Side-chain swaps in a nanobody against an archaeal plasmid stabilization protein

Target sequence: MKTVKVVLSPEAEEAYKELNKKAKNSKAEKAILNSINKKTELIKENIHYGNPIPKKLIPKEYKEKYGITNLFRVKLSHYWRMLYSLVDGETKIEILAFVLDIVDHPDYNKKFGYKKK

Starting nanobody: EVQLVESGGGLVQPGRSLTLSCAASGFTVSKAMMGWYRQAPGKQRELVALIFRLFTKYADSVKGRFTISRDNAKNSIYLQMNSLRPEDTALYYCAKRTPGVPPEPLEPKVYWGQGTQVTVSS

Modelled complex:
């Protein structure tokens, strides 16, 4: 059985830090934060918890910038999204769920180019 | 003990190139989140480039000009800097970051090198 770790990219880490700061005085940000933490545990239990993004639809930015070959989307509270890719860990028994982004809905739509054809 | 030793900085003319090197010891670079940061006088330290396994990321101001790379055999990372501009003048730091792991505490540990000065001037 493989060991799963969920790790944040620096961009995702910054978003997570900001949510932690704002959650002190905002029910919305606290809900988003709690959603991230809950979904992280679900991913640890099932690495395919997220909705797979078809390879053709993975934003060019992510392929070029990060060299990924798979991408999963997780719905969070308040229409936020968490995007992760599965990569091999340090050992053959370890898999990383590498969180590339934690974004609100407008930023998600922009990254996926839904307004453009 | 984690040690990071930068080299390759210097004074260069605008439009020229430099390669920065960072030799690491005390850990395996290929398994770590590594980056280059820079700090210009009077400004806050900013991320320039990041590498983690198959992932790379660049600051918008350096995209297309700078390239981060890794040599696992030498346990080192590099920053190739092309088309240098005066605004690239800064002290450049190699860094090892601990990736954030929810829901664990948000205070990731960052290990810094001593820095190598890059000055771009006519």
């Amino acid at each position: 059985m493989k060991t799963v770790k969920v790790v944040l990219s620096p961009e995702a880490e910054e978003a997570y830090k900001e949510l932690n700061k704002k959650a002190k005085n905002s029910k919305a940000e606290k809900a988003i934060l709690n959603s991230i933490n809950k979904k992280t545990e679900l991913i640890k239990e099932n690495i395919h918890y997220g909705n797979p993004i078809p390879k053709k639809l993975i934003p060019k930015e992510y392929k070029e910038k990060y060299g990924i070959t798979n991408l999963f989307r997780v719905k969070l509270s308040h229409y936020w999204r968490m995007l992760y890719s599965l990569v091999d860990g340090e050992t053959k028994i370890e898999i990383l769920a590498f969180v590339l982004d934690i974004v609100d809905h407008p930023d998600y739509n922009k990254k996926f180019g839904y307004k453009k054809k | 003990e984690v040690q990071l030793v930068e080299s390759g900085g210097g004074l260069v003319q605008p439009g020229r190139s430099l390669t920065l090197s960072c030799a690491a010891s005390g850990f395996t670079v290929s398994k770590a989140m590594m980056g280059w940061y820079r700090q210009a006088p009077g400004k806050q330290r900013e991320l320039v480039a990041l590498i983690f396994r198959l992932f790379t990321k660049y600051a918008d101001s350096v995209k297309g000009r700078f390239t981060i790379s890794r040599d696992n055999a030498k346990n080192s990372i590099y920053l190739q800097m092309n088309s240098l501009r005066p605004e690239d003048t800064a002290l450049y730091y190699c860094a090892k970051r601990t990736p954030g792991v929810p829901p664990e505490p948000l205070e990731p540990k960052v290990y810094w090198g001593q820095g190598t000065q890059v000055t771009v001037s006519s």

The site on this plasmid stabilization protein combines hydrophobic strand residues (Val7, Leu8, Leu96, Phe98) with a helix bearing Pro10, Glu13, Tyr16 and Lys17. The nanobody's CDR3 lies along Leu8 and that helix. Its CDR2 reaches the target's Phe98, Lys65 and Tyr66, and its CDR1 meets the target's Pro10 and Glu90.

All structures and binding outcomes here are computed, and none has been measured. Each variant is built on and compared with the working design, the best sequence so far.

1. F52L/F55Y changes CDR2, where Phe52 rests on target Val7, Leu96 and Phe98, and Phe55 on target Tyr66, Ile68, Val87, Phe98 and Leu100. On the matter of this pair, predicted binding is unaffected. Leu52 keeps only Phe98, while Tyr55 shifts to target Pro10, Glu11, Lys65 and Tyr66, with a backbone hydrogen bond to Lys65. The new contacts may offset those lost.

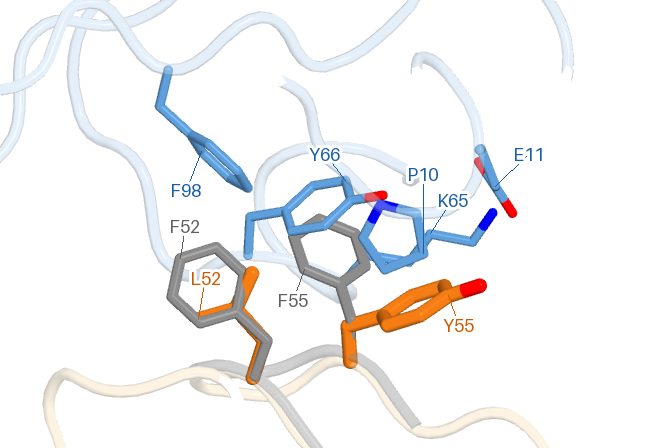
F52L/F55Y near target Pro10, Tyr66 and Phe98, with the old binder laid onto the new pose, old side chains gray, new ones orange and target residues blue. Dashes in these pictures mark polar contacts in a single prediction; the text follows the consensus of the predictions, so the two can differ.

2. P99I replaces a CDR3 proline that only grazes target Val7, Leu8 and Glu13. Binding-wise, the variant is predicted to be unchanged. Ile99 settles against Val7, but this modest hydrophobic contact seems too little to matter, and some CDR2 contacts slip.

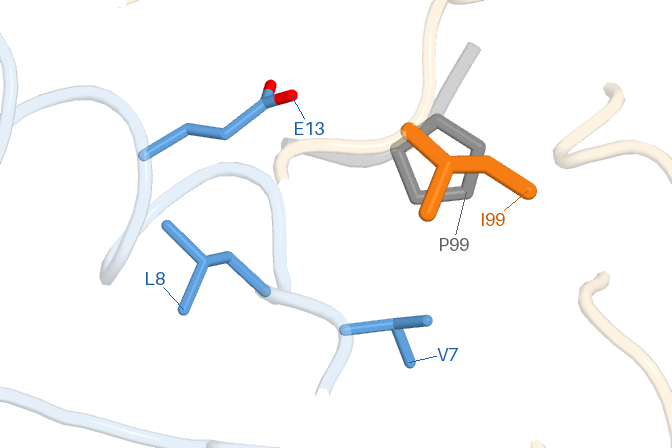
P99I beside target Val7, Leu8 and Glu13.

3. P105D alters a CDR3 proline with no lasting hold on the target. Introduce it and what you get is no real shift in computed binding. Asp105 also stays clear of the target, which probably explains why a charge is tolerated here.

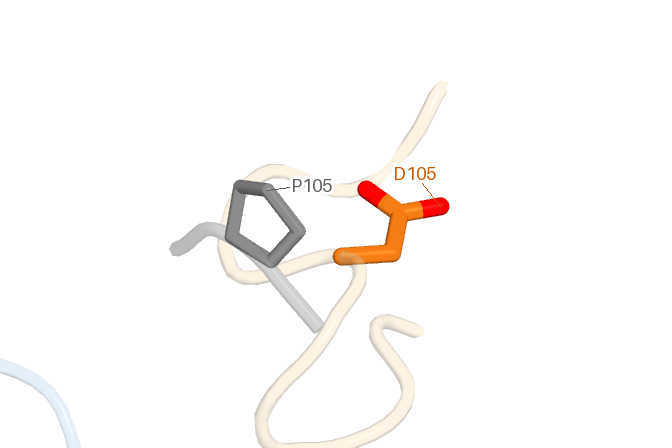
P105D, with no target residue near enough to draw.

4. L106Y replaces a CDR3 leucine lying against target Tyr16 and Lys17. As for modelled binding, it is unaffected. Tyr106 keeps Tyr16 and trades Lys17 for target Leu8 and Glu13, so the larger ring appears to redistribute contact without improving the fit.

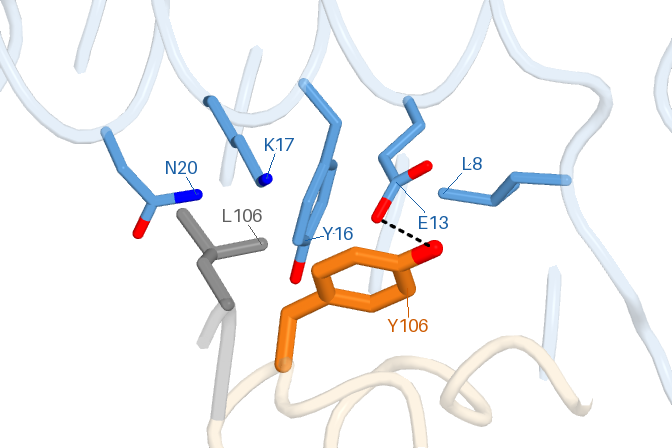
L106Y among target Leu8, Glu13, Tyr16 and Lys17.

5. P108R changes a CDR3 proline that leans on target Glu13. In predicted binding, the variant is about the same. Arg108 forms a salt bridge with Glu13 but also sits near target Lys17, and binder Gly100 loses its hydrogen bond to Glu13. Those costs may cancel the attraction.

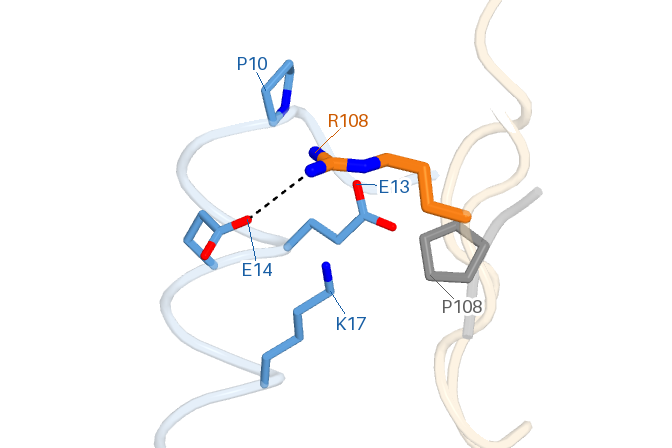
P108R near target Glu13, Glu14 and Lys17.

6. R97M/L106V alters CDR3, where Arg97 touches target Pro10 and forms a salt bridge with Glu13, and Leu106 meets target Tyr16 and Lys17. Make both swaps and expected binding holds level. Met97 has no stable partner and Val106 merely brushes the helix, while CDR2 gains contacts with target Pro10, Lys65 and Tyr66. The salt bridge seems dispensable in this setting.

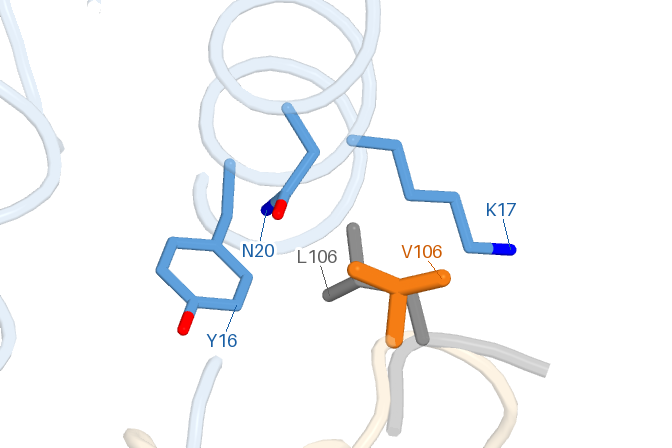
L106V beside target Tyr16, Lys17 and Asn20.

7. K31Q/R97P replaces CDR1 Lys31, which lies against target Glu90, and Arg97, the partner of target Pro10 and Glu13. On the matter of these swaps, predicted binding suffers. The variant cannot be placed reliably on the target. Since methionine is tolerated at 97, proline's backbone constraint is a likelier cause than the lost charge, though K31Q may contribute.

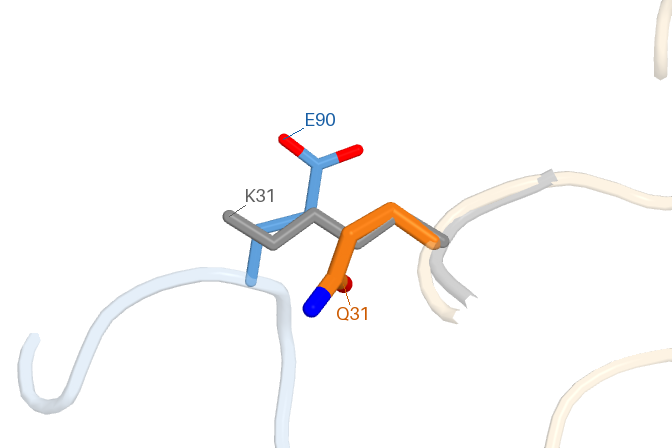
K31Q near target Glu90, with the variant laid onto the earlier design's pose.

8. R53H/R97D removes two arginines. In CDR2, Arg53 hydrogen-bonds to the target's Asp88 backbone, touches its Gly89 and Leu96, and pairs with its Glu90; Arg97 meets target Pro10 and Glu13. Binding-wise, the variant is predicted to be impaired, and its pose is uncertain. Asp97 may repel Glu13 while histidine gives up the Glu90 salt bridge, but the effects cannot be separated.

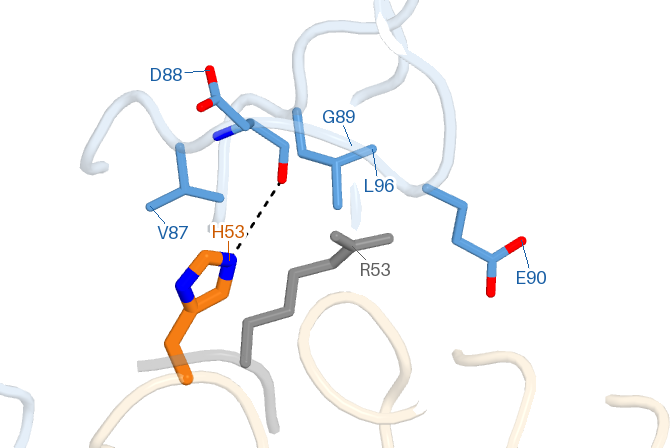
R53H near target Asp88, Gly89, Glu90 and Leu96.

9. F52N/T56L changes Phe52, which covers target Val7, Leu96 and Phe98, and CDR2 Thr56, which hydrogen-bonds to the backbone of target Lys65. Introduce the pair and what you get is a decline in computed binding. No dependable pose emerges. A polar asparagine plausibly suits the hydrophobic patch poorly, although losing the threonine could also matter.

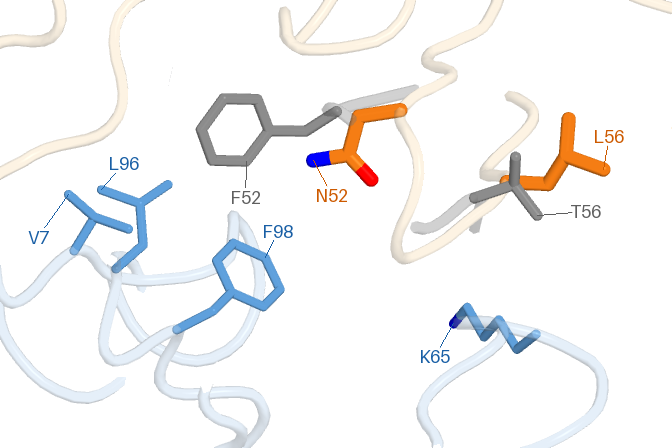
F52N/T56L with target Val7, Lys65, Leu96 and Phe98.

10. K31A/F52R replaces Lys31, next to target Glu90, and Phe52, on the same hydrophobic patch. Here predicted binding suffers, and the model is too uncertain to read contacts from. Burying a charge at 52 is a plausible cost, given that leucine is tolerated there, but K31A may share the blame.

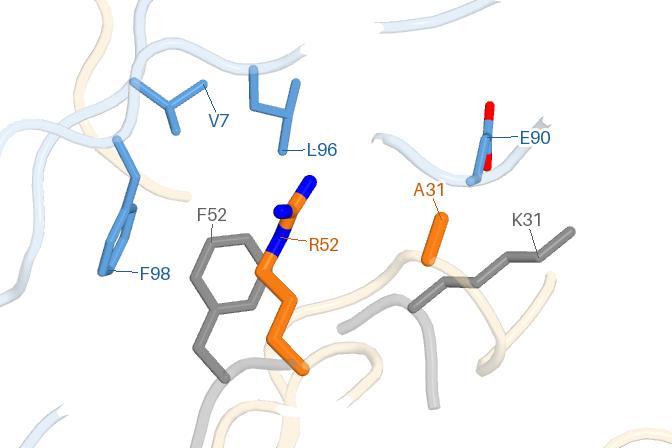
K31A/F52R with target Val7, Glu90, Leu96 and Phe98.

11. F55L removes the ring that sits among target Tyr66, Ile68, Val87, Phe98 and Leu100. For modelled binding, the variant is unchanged. Leu55 lies against target Pro10, Lys65 and Tyr66, much as tyrosine does, suggesting that this part of CDR2 has more than one acceptable resting place.

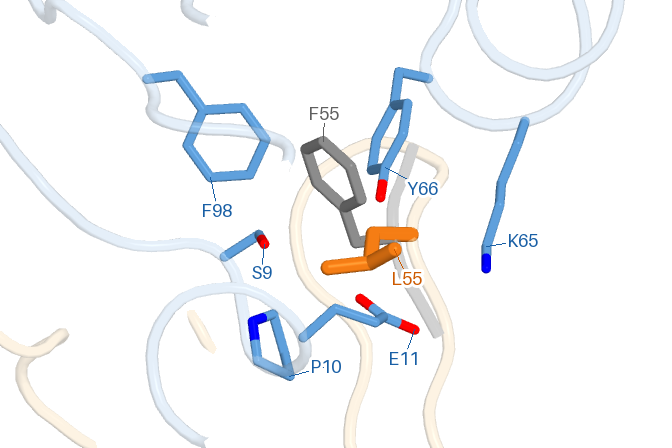
F55L near target Pro10, Lys65 and Tyr66, with the old binder laid onto the new pose.

12. K57Y replaces a CDR2 lysine that forms a salt bridge with target Glu11. Make this swap and you get no clear shift in predicted binding. Tyr57 leans on target Glu11 and Tyr66, and binder Leu47 reaches target Pro10, perhaps making up for the lost charge pair. The starting sequence remains the working design.

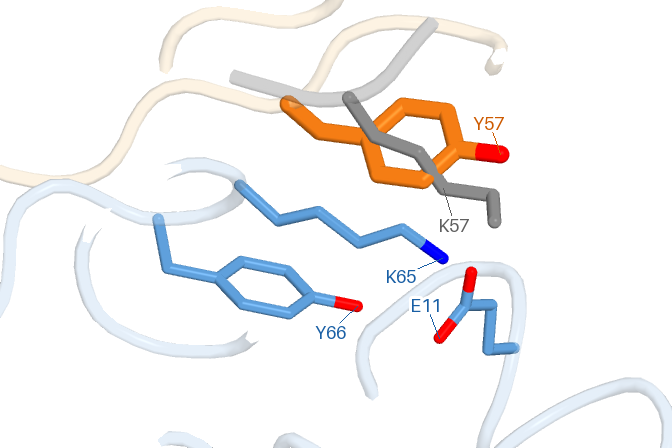
K57Y beside target Glu11, Lys65 and Tyr66.

13. G100I adds a side chain to a CDR3 glycine whose backbone hydrogen-bonds to target Leu8 and Glu13. On the matter of G100I, predicted binding improves. Ile100 keeps both bonds and nestles against target Leu8, Glu13, Tyr16 and Lys17. It probably fills space between strand and helix that glycine leaves empty, outweighing some lost CDR2 contacts. G100I enters the working design.

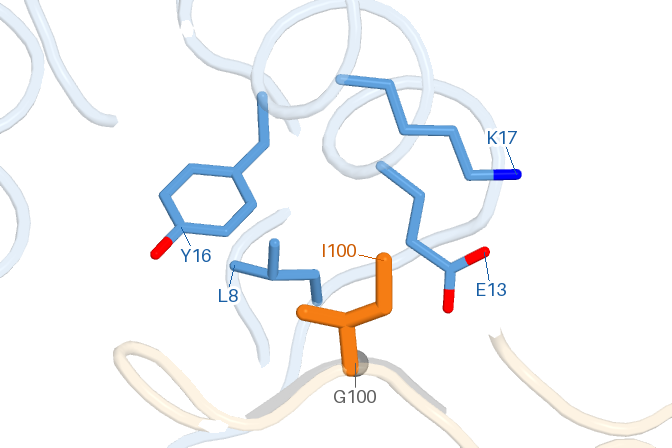
G100I among target Leu8, Glu13, Tyr16 and Lys17.

14. F55Y changes a ring that, in the current working design, only skims target Tyr66. Binding-wise, the variant is computed to be unchanged. Tyr55 touches target Pro10, Glu11, Lys65 and Tyr66, and hydrogen-bonds to Glu11 and the Lys65 backbone. These richer contacts do not explain the flat result.

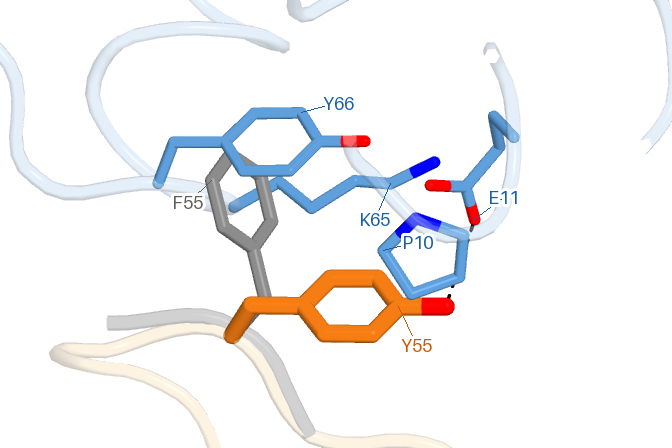
F55Y near target Pro10, Glu11, Lys65 and Tyr66, with the old binder laid onto the new pose.

15. P102F replaces a CDR3 proline now resting on target Leu8 and Tyr16. Introduce it and expected binding stays about where it is. Phe102 also reaches target Val6, Ile36 and Thr40, with a backbone hydrogen bond to Val6. Binder Pro103 and Leu106 lose contacts, however, so the ring may gain at its neighbours' expense.

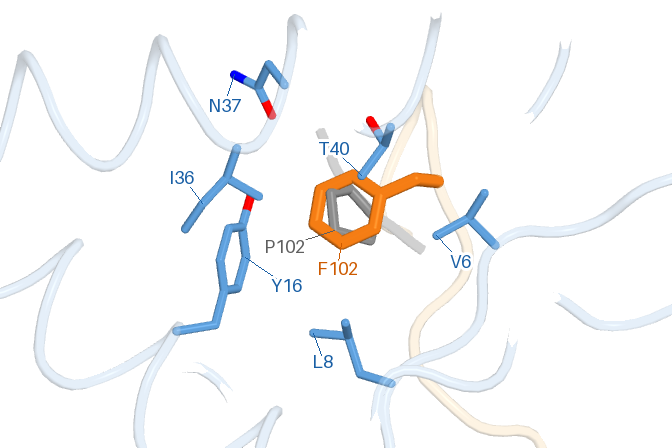
P102F among target Val6, Leu8, Tyr16, Ile36 and Thr40.

16. K57Y now replaces a lysine that has no consistent target partner. As for predicted binding, it is unaffected. Tyr57 meets target Pro10 and Glu11, while binder Ile100 loses its hydrogen bond to target Glu13. Similar results in both backgrounds suggest that lysine and tyrosine serve about equally well here.

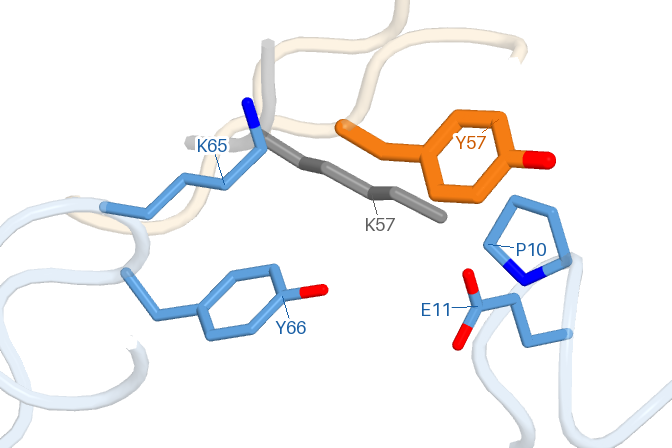
K57Y near target Pro10, Glu11, Lys65 and Tyr66.

17. P99F changes a proline that now sits against target Val7. Binding-wise, the variant is predicted to be improved. Phe99 spans target Val7 and Phe98, although some contacts elsewhere lapse. Isoleucine reaches only Val7 and brings no gain, so the added aromatic contact is a likely reason, with the caution that P99I is tested without Ile100. P99F joins G100I in the working design.

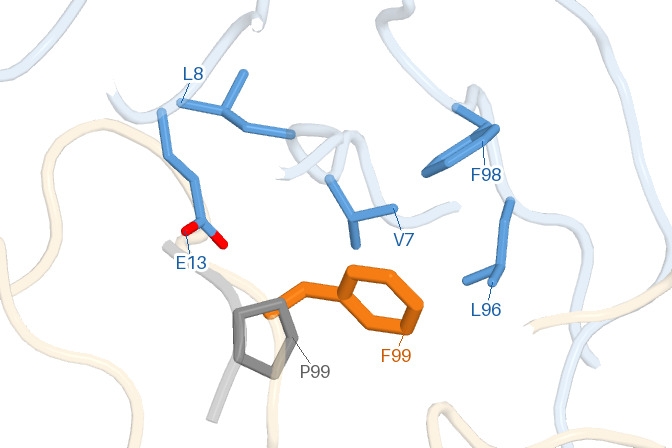
P99F beside target Val7, Leu96 and Phe98.

18. F55L/P103G replaces Phe55, now against target Pro10, Lys65 and Tyr66, and CDR3 Pro103, which hardly reaches target Tyr16 and Asn37. Introduce both and what you get is an improvement in modelled binding. Leu55 keeps its partners and adds a backbone hydrogen bond to Lys65. The Gly103 backbone bonds to Tyr16 and Asn37, and binder Pro102 gains target Val6, Ile36 and Thr40. Glycine's flexibility may let the loop sit closer, but P103G is not tested alone, and F55L's neutral result comes from an earlier background. Both are carried forward.

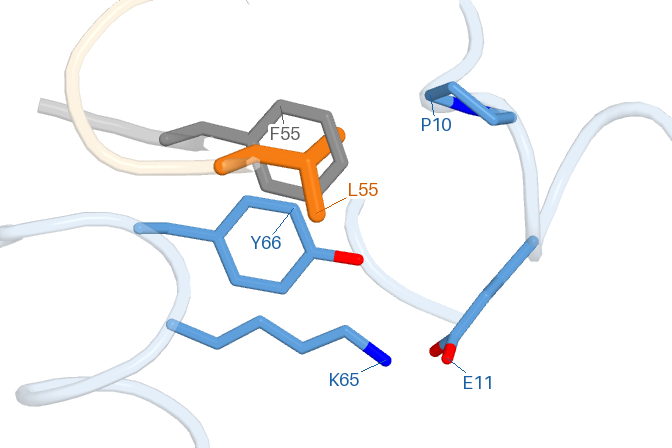
F55L with target Pro10, Glu11, Lys65 and Tyr66.

19. L54Y replaces a CDR2 leucine lying on target Tyr66 and Gly67. On the matter of this swap, computed binding is unaffected. Tyr54 meets the same residues, so its extra bulk apparently finds nothing more to hold, and leucine stays.

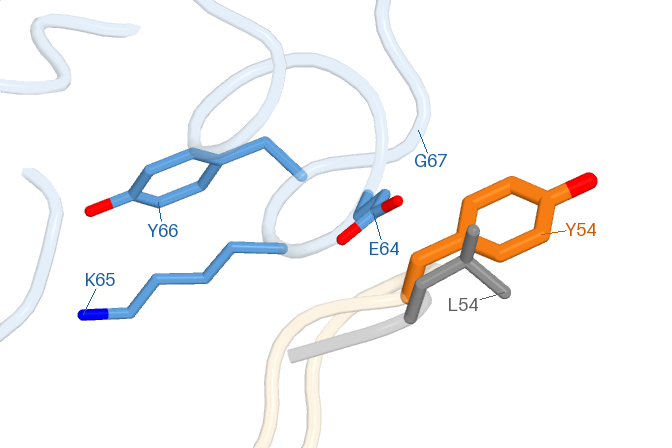
L54Y near target Glu64, Lys65, Tyr66 and Gly67.

The best design overall carries F55L/P99F/G100I/P103G. It is predicted to bind far better than the start, and its interface is modelled with confidence.

Final nanobody: EVQLVESGGGLVQPGRSLTLSCAASGFTVSKAMMGWYRQAPGKQRELVALIFRLLTKYADSVKGRFTISRDNAKNSIYLQMNSLRPEDTALYYCAKRTFIVPGEPLEPKVYWGQGTQVTVSS

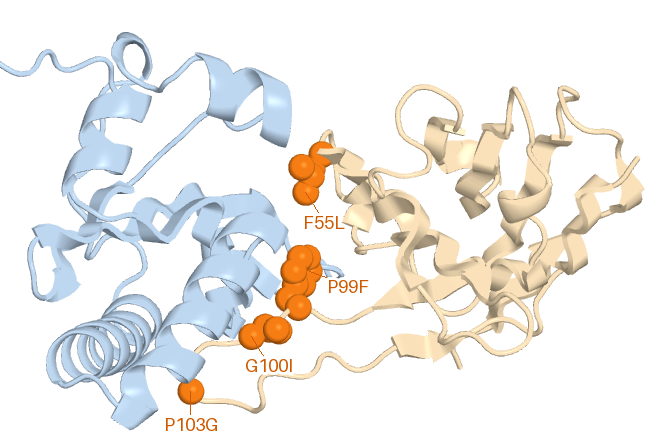
The whole final complex, with the target pale blue, the binder pale orange and the side chains that differ from the start as orange spheres.

The predictions favor a CDR3 that combines backbone hydrogen bonds with hydrophobic bulk. That means an aromatic residue at 99 over target Val7 and Phe98, and isoleucine at 100 against target Leu8 and Glu13. They also favor glycine at 103, close to target Tyr16 and Asn37, together with leucine at 55 against target Pro10, Lys65 and Tyr66. Proline suffices at 102.

Around this core, the predictions favor keeping binder position 52 hydrophobic, facing target Phe98. Binder Lys96 and Arg97 pair with target Glu90 and Glu13 in the final model, though an extra arginine at 108 brings no gain. The swaps to avoid, all judged from paired changes, are a polar or charged residue at 52, proline or aspartate at 97, and possibly the loss of binder Lys31, Arg53 or Thr56. Larger rings at 54, 57, 102 and 106 are tolerated but bring no predicted benefit.